Reshaping a minibinder against ribosome-binding factor A

The target is ribosome-binding factor A from Thermotoga maritima, a bacterial protein that helps the small ribosomal subunit mature. The site combines strands and their neighbouring loops with several helices, including a leucine-rich one near the end of the chain.

Target sequence: MNPAYRKAMLESEIQKLLMEALQQLRDPRLKKDFVTFSRVELSKDKRYADVYVSFLGTPEERKETVEILNRAKGFFRTFIAKNLRLYVAPEIRFYEDKGIEASVKVHQLLVQLGYDPLKDKEKKEEDKEEE

The starting design, a helical minibinder of 84 residues: PYDLIPIVRHPDGLSDDALQYAETELSALLIFLINYVRDNPGDEAVKAEAAEGLKAIKAAVKRIRLKSKRVDRFIRMLEEAIAQ

Co-folded model of the target and the binder:
Amino acid sequence: MNPAYRKAMLESEIQKLLMEALQQLRDPRLKKDFVTFSRVELSKDKRYADVYVSFLGTPEERKETVEILNRAKGFFRTFIAKNLRLYVAPEIRFYEDKGIEASVKVHQLLVQLGYDPLKDKEKKEEDKEEE
Amino acid sequence: PYDLIPIVRHPDGLSDDALQYAETELSALLIFLINYVRDNPGDEAVKAEAAEGLKAIKAAVKRIRLKSKRVDRFIRMLEEAIAQ
């Protein structure tokens, strides 16, 4: 068996599973359409998974959403353990996503999906004219 | 650096998994920008930064042919936030 699930592959699979688990979580206070798990970071020893939560709302609503998710972390941990067949699942910790520059992330997304960035770049060289 | 990109395809059409991944990523970016503008009322530099992000997002949606009611809704909400 390959000992390396690459960290990034495992993080991506956990992210997908967390979104699936969210749809099964029954909490009427959660506006699930406004929740996205934008990033998962596994610790080096894989004992913890830090999950960054994007929620559309006021600062107070964003904090409340993260608190609700953290109170349900056992549900998420169990869901992950079952679906990845892990003997010991990481502890799930939810944090508010502080974000980063959107244009950079869009570029990185397009590259990840196999689209080349702009290739037409420099061609306006009127550089050398004798006169 | 061999950080894996979750679902990579080069065909003209993206797989359902790739489109779902893109929808998730674009939704998160839109949510961030809407909150960013709303948390900083009256800040024209914030609006300008959000408008640049919005432009890039709309181009990506068109290029990958993403069909998502949620992304479309967030785009409209961001446009409204910037306009205020």
């Amino acid at each position: 068996m390959n000992p390396a699930y690459r960290k990034a592959m495992l993080e991506s699979e956990i992210q997908k599973l967390l979104m699936e688990a969210l749809q099964q979580l029954r909490d009427p206070r959660l506006k699930k359409d406004f929740v996205t798990f934008s990033r998962v970071e596994l610790s080096k020893d894989k004992r913890y998974a830090d999950v960054y939560v994007s929620f559309l709302g006021t600062p107070e609503e964003r904090k409340e959403t993260v608190e609700i998710l953290n109170r349900a972390k056992g549900f998420f941990r169990t869901f992950i353990a079952k679906n990845l067949r892990l003997y010991v699942a990481p502890e799930i910790r939810f944090y508010e996503d502080k974000g980063i520059e959107a244009s950079v992330k869009v570029h990185q997304l397009l590259v990840q999906l196999g689209y080349d960035p702009l290739k037409d770049k420099e061609k306006k060289e009127e550089d050398k004219e004798e006169e | 650096p061999y950080d894996l990109i979750p679902i990579v395809r080069h065909p003209d059409g993206l797989s359902d998994d790739a489109l779902q991944y893109a929808e998730t990523e674009l939704s998160a970016l839109l949510i961030f920008l809407i909150n960013y503008v709303r948390d900083n009322p009256g800040d024209e530099a914030v609006k300008a930064e959000a408008a640049e992000g919005l432009k890039a997002i709309k181009a990506a949606v068109k290029r990958i042919r993403l069909k998502s009611k949620r992304v479309d809704r967030f785009i409209r909400m961001l446009e409204e936030a910037i306009a205020q």

At the outset, the binder's second helix runs across the site, reaching from target Lys16 to Leu56 and Arg62. Its third helix meets target Val106, Leu110 and Tyr115, while its fourth covers target Phe34 and Leu56. All structures and changes in binding described here are predictions, not measurements. Each step makes one or two replacements in the running best, which begins as the starting design.

Step 1 changes asparagine 35 to tryptophan in the binder's second helix. The asparagine hydrogen bonds to the backbone of target Phe55 and Gly57 and rests against Leu56 and Arg62. The variant is predicted to bind worse and is dropped. It cannot be placed reliably on the target, so its contacts are unknown, but the double ring is plausibly too bulky for a spot so near the target's backbone.

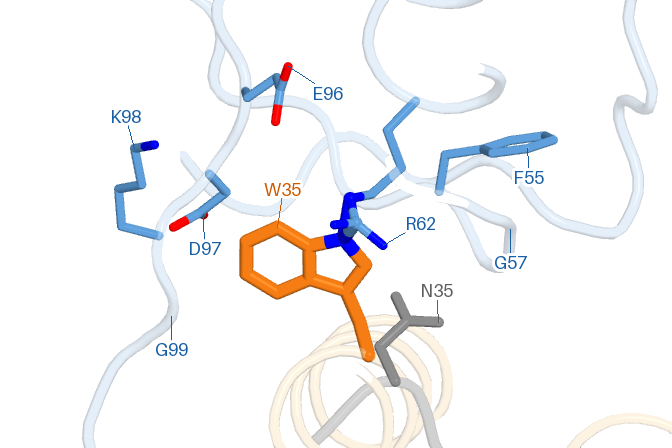
Asparagine 35 to tryptophan, with the old side chain in gray, the new one in orange, and target residues including Phe55, Gly57 and Arg62 in blue. The close-ups each come from a single predicted structure, whose polar contacts are dashed; the description keeps to bonds found in a majority of the models.

Step 2 changes arginine 9 to alanine in the first helix and glutamate 25 to glutamine in the second. The arginine only grazes target Gly114, and the glutamate lies against target Leu109. The modelled interaction gets stronger, and both replacements enter the running best. Ala9 has no lasting contact, while Gln25 keeps Leu109 and adds a hydrogen bond to the backbone of target Ser38. An amide can donate a hydrogen bond where a carboxylate cannot, which may explain the gain, although this step does not separate the two replacements.

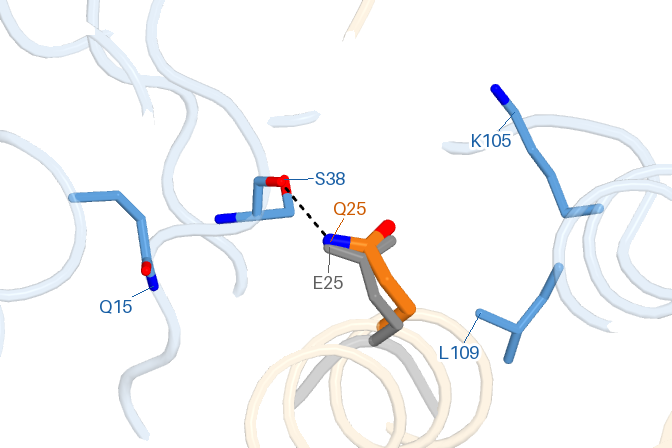
Glutamate 25 to glutamine, with target Gln15, Ser38, Lys105 and Leu109.

Step 3 changes valine 8 to tyrosine in the first helix and isoleucine 34 to leucine in the second. The valine brushes target Leu113, and the isoleucine sits on target Leu56. Predicted binding is about the same, so neither is kept. Tyr8 hydrogen bonds to target Ser12 and leans on Leu113, and Leu34 still meets Leu56, but binder Met77 loses its contact with that leucine. The gains and losses may cancel.

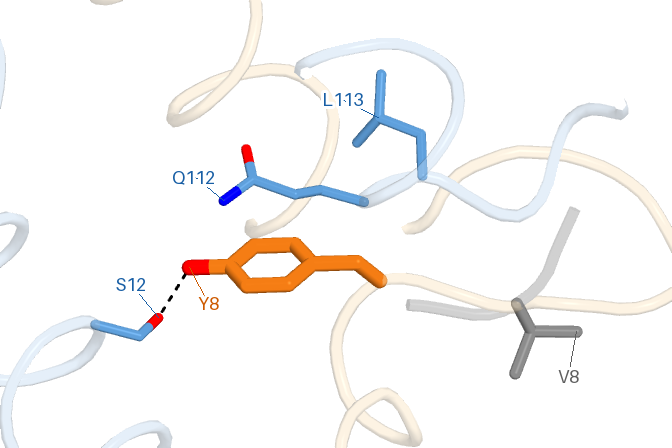
Valine 8 to tyrosine, with the old binder overlaid on the new pose and target Ser12, Gln112 and Leu113 drawn.

Step 4 pairs asparagine 35 to methionine with glycine 53 to glutamine. The asparagine bonds to the target backbone at Phe55 and Gly57, while the glycine, in the third helix, just reaches target Ala102 and Ser103. The result is a predicted loss, and the pair is discarded. No dependable pose emerges. The long methionine may fit poorly, or the glutamine may crowd a place where there was no side chain.

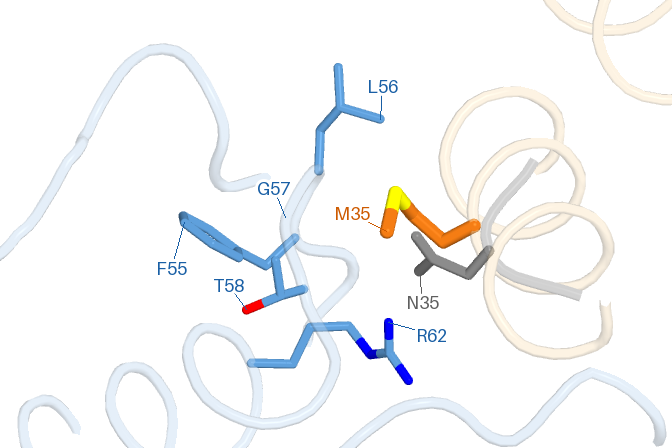
Asparagine 35 to methionine, with target Phe55, Leu56, Gly57, Thr58 and Arg62.

Step 5 changes aspartate 39 to isoleucine in the second helix. The aspartate forms a salt bridge with target Arg62 and touches Pro59. This is predicted to weaken binding, and Asp39 stays. The variant's placement is uncertain, but a hydrocarbon side chain cannot pair with arginine's positive charge, making the missing salt bridge a likely cause.

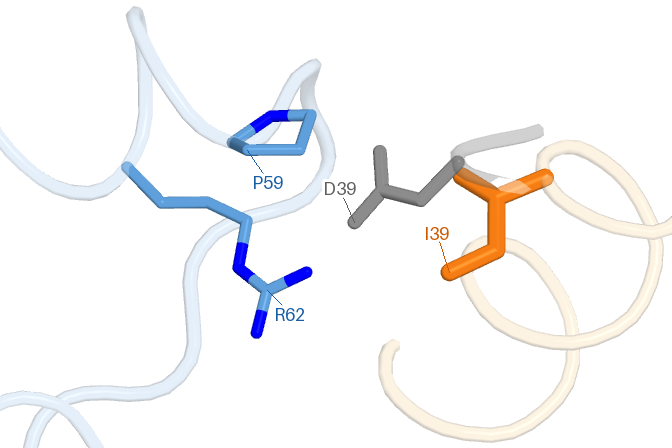
Aspartate 39 to isoleucine, with target Pro59 and Arg62.

Step 6 changes threonine 24 to serine and aspartate 39 to phenylalanine, both in the second helix. The threonine lightly touches target Gln15, Thr36 and Phe37, and the aspartate pairs with target Arg62. The design is predicted to bind worse and is set aside. It has no trustworthy pose to inspect. Removing the negative charge is again a reasonable suspect, though the serine could contribute.

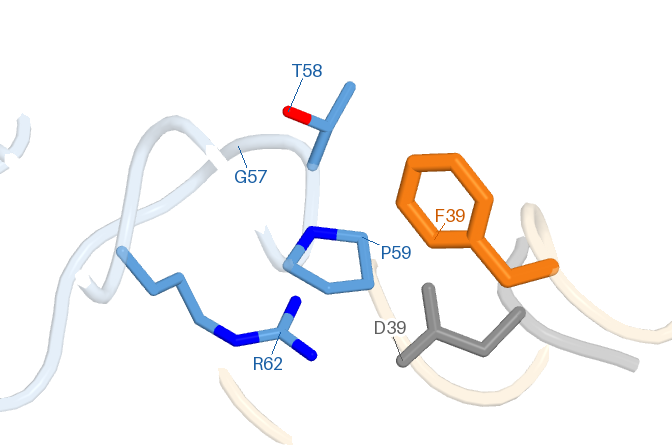
Aspartate 39 to phenylalanine, with target Gly57, Thr58, Pro59 and Arg62.

Step 7 changes phenylalanine 32 to histidine in the second helix, where the phenyl ring lies against Lys98 and Gly99 in a target loop. This brings a predicted gain, and His32 joins the running best. The histidine keeps only the Gly99 contact, so added contacts do not explain the result. A smaller, more polar ring may be better suited to this loop's backbone and charged residues.

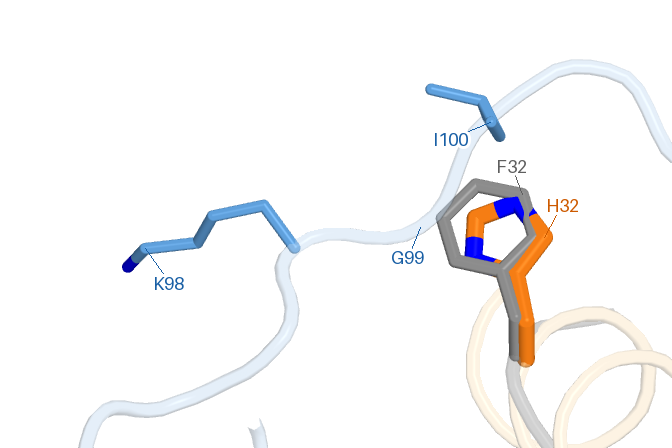
Phenylalanine 32 to histidine, with target Lys98, Gly99 and Ile100.

Step 8 changes histidine 10 to asparagine, in the loop after the first helix, and lysine 55 to arginine, in the third helix. Neither old residue has a persistent contact with the target. The modelled interaction gets much stronger, and both replacements are carried forward.

Asn10 still has no stable contact and Arg55 only skims target Tyr115, but the binder shifts its pose. Binder Pro1 now meets target Tyr5, while binder Leu4 and Ile5 settle on target Leu109 and Gln108, respectively. In exchange, binder Leu14 leaves target Leu113 and Tyr115, and binder Tyr21 leaves Leu109. The benefit seems indirect, perhaps arising because the start of the binder's chain is drawn into the interface. Neither replacement can be credited alone.

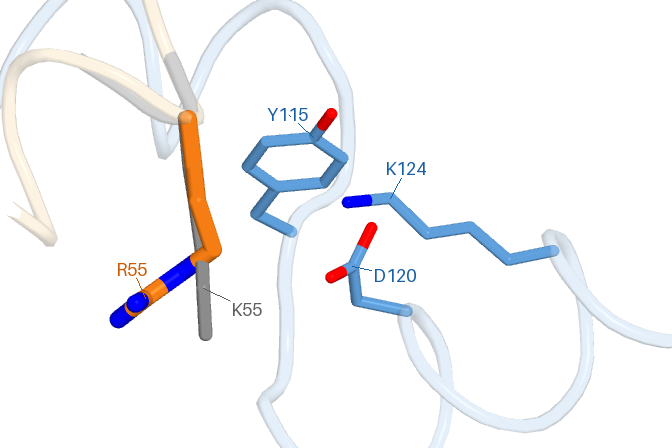
Lysine 55 to arginine, with the old binder overlaid on the new pose and target Tyr115, Asp120 and Lys124 drawn.

Step 9 changes alanine 9 to arginine, restoring the original residue. In the current pose, the alanine rests on target Gln112. Predicted binding is essentially unchanged, and Ala9 remains. The arginine adds a hydrogen bond to Gln112, which may be worth little if water can serve as well. This hints that Gln25 supplies the gain in step 2, although the pose has since moved.

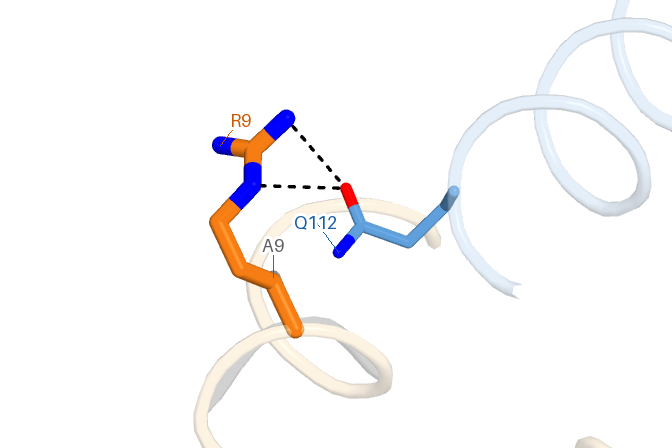
Alanine 9 to arginine, with target Gln112.

Step 10 combines alanine 9 to tyrosine with alanine 59 to glycine. Ala9 touches target Gln112, while Ala59, in the third helix, makes faint contact with target Leu113. A large predicted loss follows, and neither is kept. Tyr9 hydrogen bonds to target Lys123, and Gly59 has no regular partner. The pose shifts, returning binder Leu14 to its earlier contacts and undoing those that Pro1, Leu4 and Ile5 gain in step 8. Either the tyrosine's bulk or glycine's tendency to loosen a helix could be responsible.

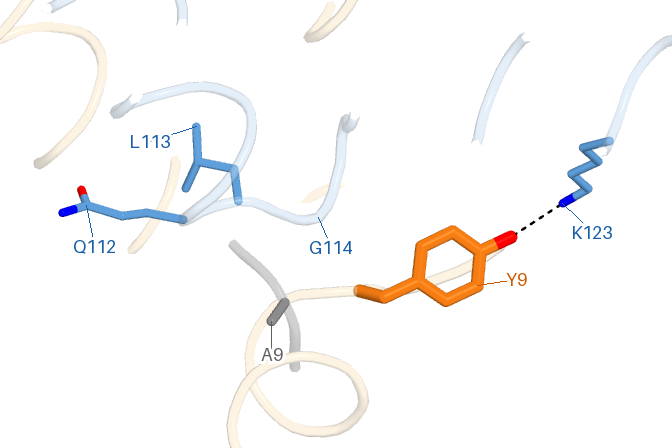
Alanine 9 to tyrosine, with target Gln112, Leu113, Gly114 and Lys123.

Step 11 changes asparagine 35 to leucine, replacing the amide that bonds to the backbone of target Phe55 and Gly57. The modelled interaction holds about level, and the running best keeps Asn35. Leucine gives up those hydrogen bonds but still fits against target Leu56 and Arg62. It is closer to asparagine in shape than tryptophan or methionine, so fit may matter more than polarity here, though those residues are tested in an earlier design.

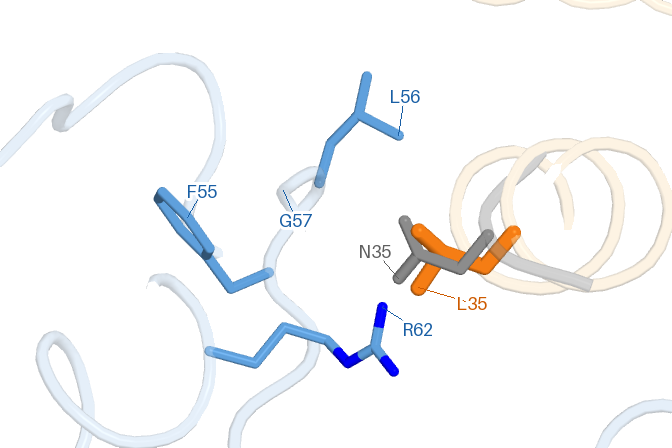
Asparagine 35 to leucine, with target Phe55, Leu56, Gly57 and Arg62.

Step 12 changes proline 1 to leucine at the binder's tip, where the proline nestles against target Tyr5, Ala8 and Met9. The variant is predicted to bind far worse and is dropped. Leu1 lies instead against target Ile100 and Gln108, binder Tyr2 finds new partners, and binder Ile5 loses target Gln108, Leu109 and Gln112. Proline's compact, rigid ring probably helps seat the tip and the helix that follows it.

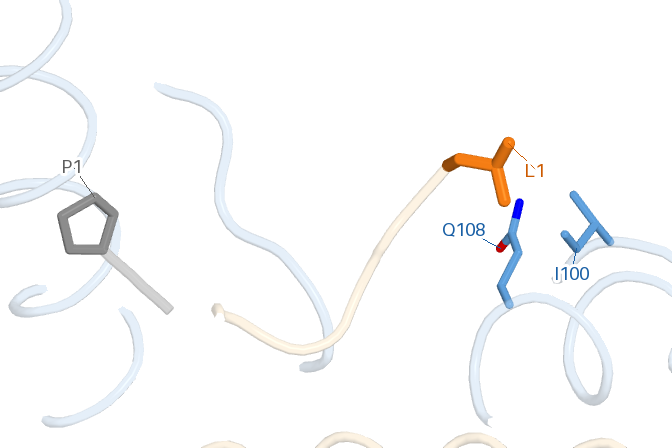
Proline 1 to leucine, with the old binder overlaid on the new pose and target Ile100 and Gln108 drawn.

Step 13 changes histidine 32 to tyrosine. The histidine now touches target Gly99 and Ala102. The modelled interaction gets much weaker, so His32 stays. Tyr32 contacts target Lys98 and Gly99, just as the original phenylalanine does. Farther away, binder Pro1 loses target Tyr5, and binder Ile5 loses target Gln108 and Leu109. The larger ring may sit differently against the loop and so disturb the rest of the interface.

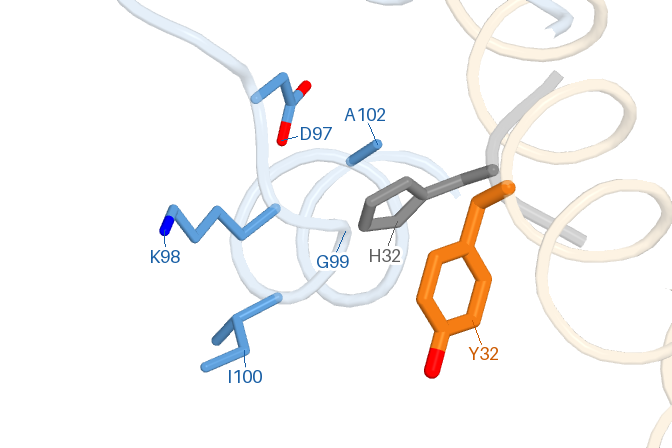
Histidine 32 to tyrosine, with target Asp97, Lys98, Gly99, Ile100 and Ala102.

Step 14 changes alanine 9 to histidine and, in the third helix, isoleucine 57 to phenylalanine. The alanine meets target Gln112, and the isoleucine hardly reaches target Leu109. There is no clear predicted gain or loss, and the running best stands. His9 hydrogen bonds to Gln112 and Phe57 presses on target Val106 and Leu109. These additions may be offset as binder Gln25 loses a hydrogen bond to target Lys105 and binder Glu52 leaves target Leu110.

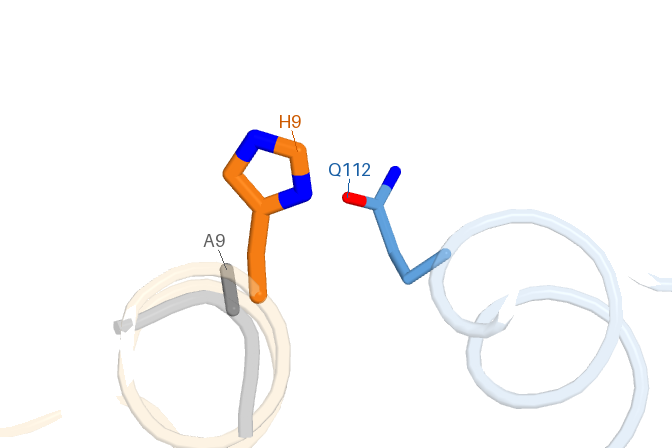
Alanine 9 to histidine, with target Gln112.

Step 15 changes isoleucine 5 to valine in the first helix, where the isoleucine lies across target Gln108, Leu109 and Gln112. The design is predicted to bind about as well, and Ile5 is retained. The shorter valine misses Leu109 but still touches both glutamines, and binder Leu4 picks up target Lys105. A slightly smaller branched side chain appears sufficient.

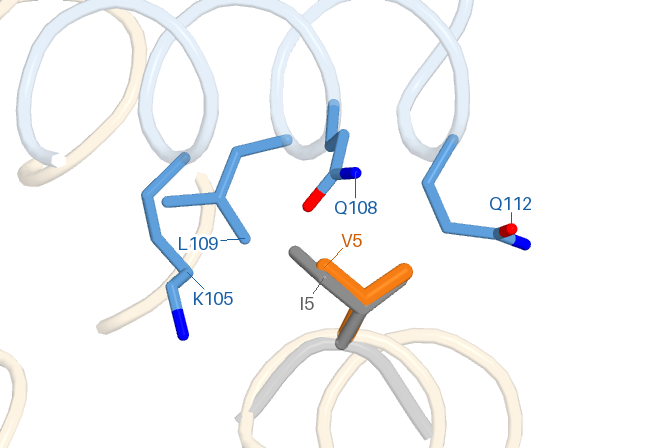
Isoleucine 5 to valine, with target Lys105, Gln108, Leu109 and Gln112.

Step 16 changes histidine 32 to glutamate and aspartate 39 to phenylalanine. The histidine sits on target Gly99 and Ala102, and the aspartate touches target Pro59 and pairs with Arg62. Together they are predicted to weaken binding greatly, and both are rejected. Glu32 keeps the histidine's contacts and hydrogen bonds to target Ser54. Phe39 lies along target Gly57, Thr58 and Pro59, but the salt bridge is gone, and binder Asn35 also loses Arg62. Releasing that arginine is a likely cause, consistent with steps 5 and 6, though the glutamate may share the blame.

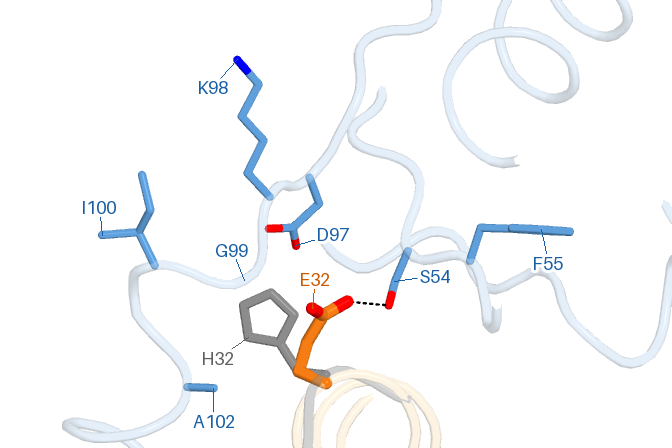
Histidine 32 to glutamate, with target residues including Ser54, Asp97, Gly99 and Ala102.

Step 17 changes alanine 9 to arginine and lysine 62 to alanine. Ala9 touches target Gln112, while Lys62, in the binder's third helix, has no consistent target contact. Predicted binding stays about the same, and neither is adopted. Arg9 again hydrogen bonds to Gln112, and Ala62 remains unengaged. Binder Asp3 gains a salt bridge to target Lys105 as binder Gln25 loses its bond to that lysine, possibly an even trade.

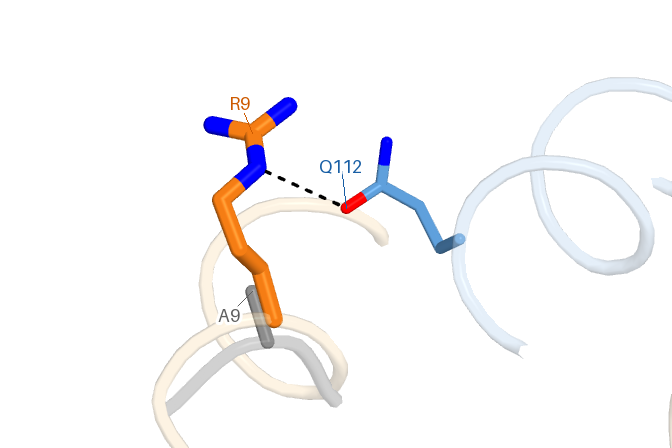
Alanine 9 to arginine, shown beside target Gln112.

The best design overall comes from step 8 and is predicted to bind far better than the start. It carries arginine 9 to alanine, histidine 10 to asparagine, glutamate 25 to glutamine, phenylalanine 32 to histidine and lysine 55 to arginine, and its interface is modelled with confidence.

Final sequence: PYDLIPIVANPDGLSDDALQYAETQLSALLIHLINYVRDNPGDEAVKAEAAEGLRAIKAAVKRIRLKSKRVDRFIRMLEEAIAQ

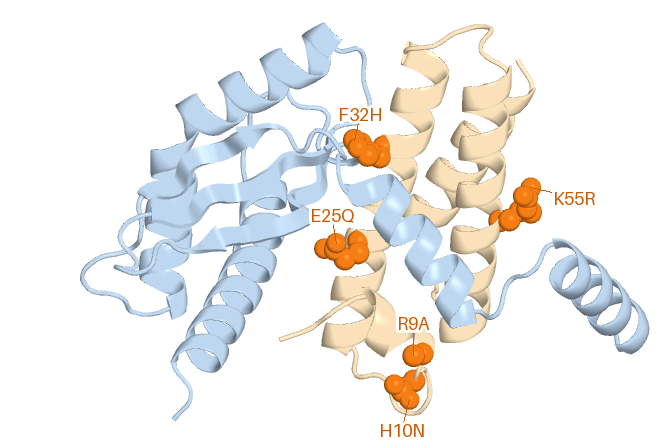
The whole final complex, with the target in pale blue, the binder in pale orange, and side chains that differ from the start as orange spheres.

The predictions favor a binder whose first residues lie against the target, with proline at position 1 on target Tyr5, Ala8 and Met9, and aliphatic side chains at 4, 5 and 8 around target Leu109. Isoleucine or valine serves at 5. This arrangement appears with Asn10 and Arg55, which are best kept together. Across the site, the hydrophobic binder residues Ile31, Ile34, Phe74 and Met77 gather around target Leu56, as they do from the start.

Along the binder's second helix, the predictions favor aspartate at 39 to pair with target Arg62, a compact asparagine or leucine at 35, histidine at 32 against target Gly99, and probably glutamine at 25 to reach the backbone of target Ser38. They argue against hydrophobic residues at 39, tryptophan at 35, larger rings at 32, and replacements that pull the binder's first residues out of place. Extra hydrogen bonds from positions 8 and 9 bring no predicted gain in the variants tried.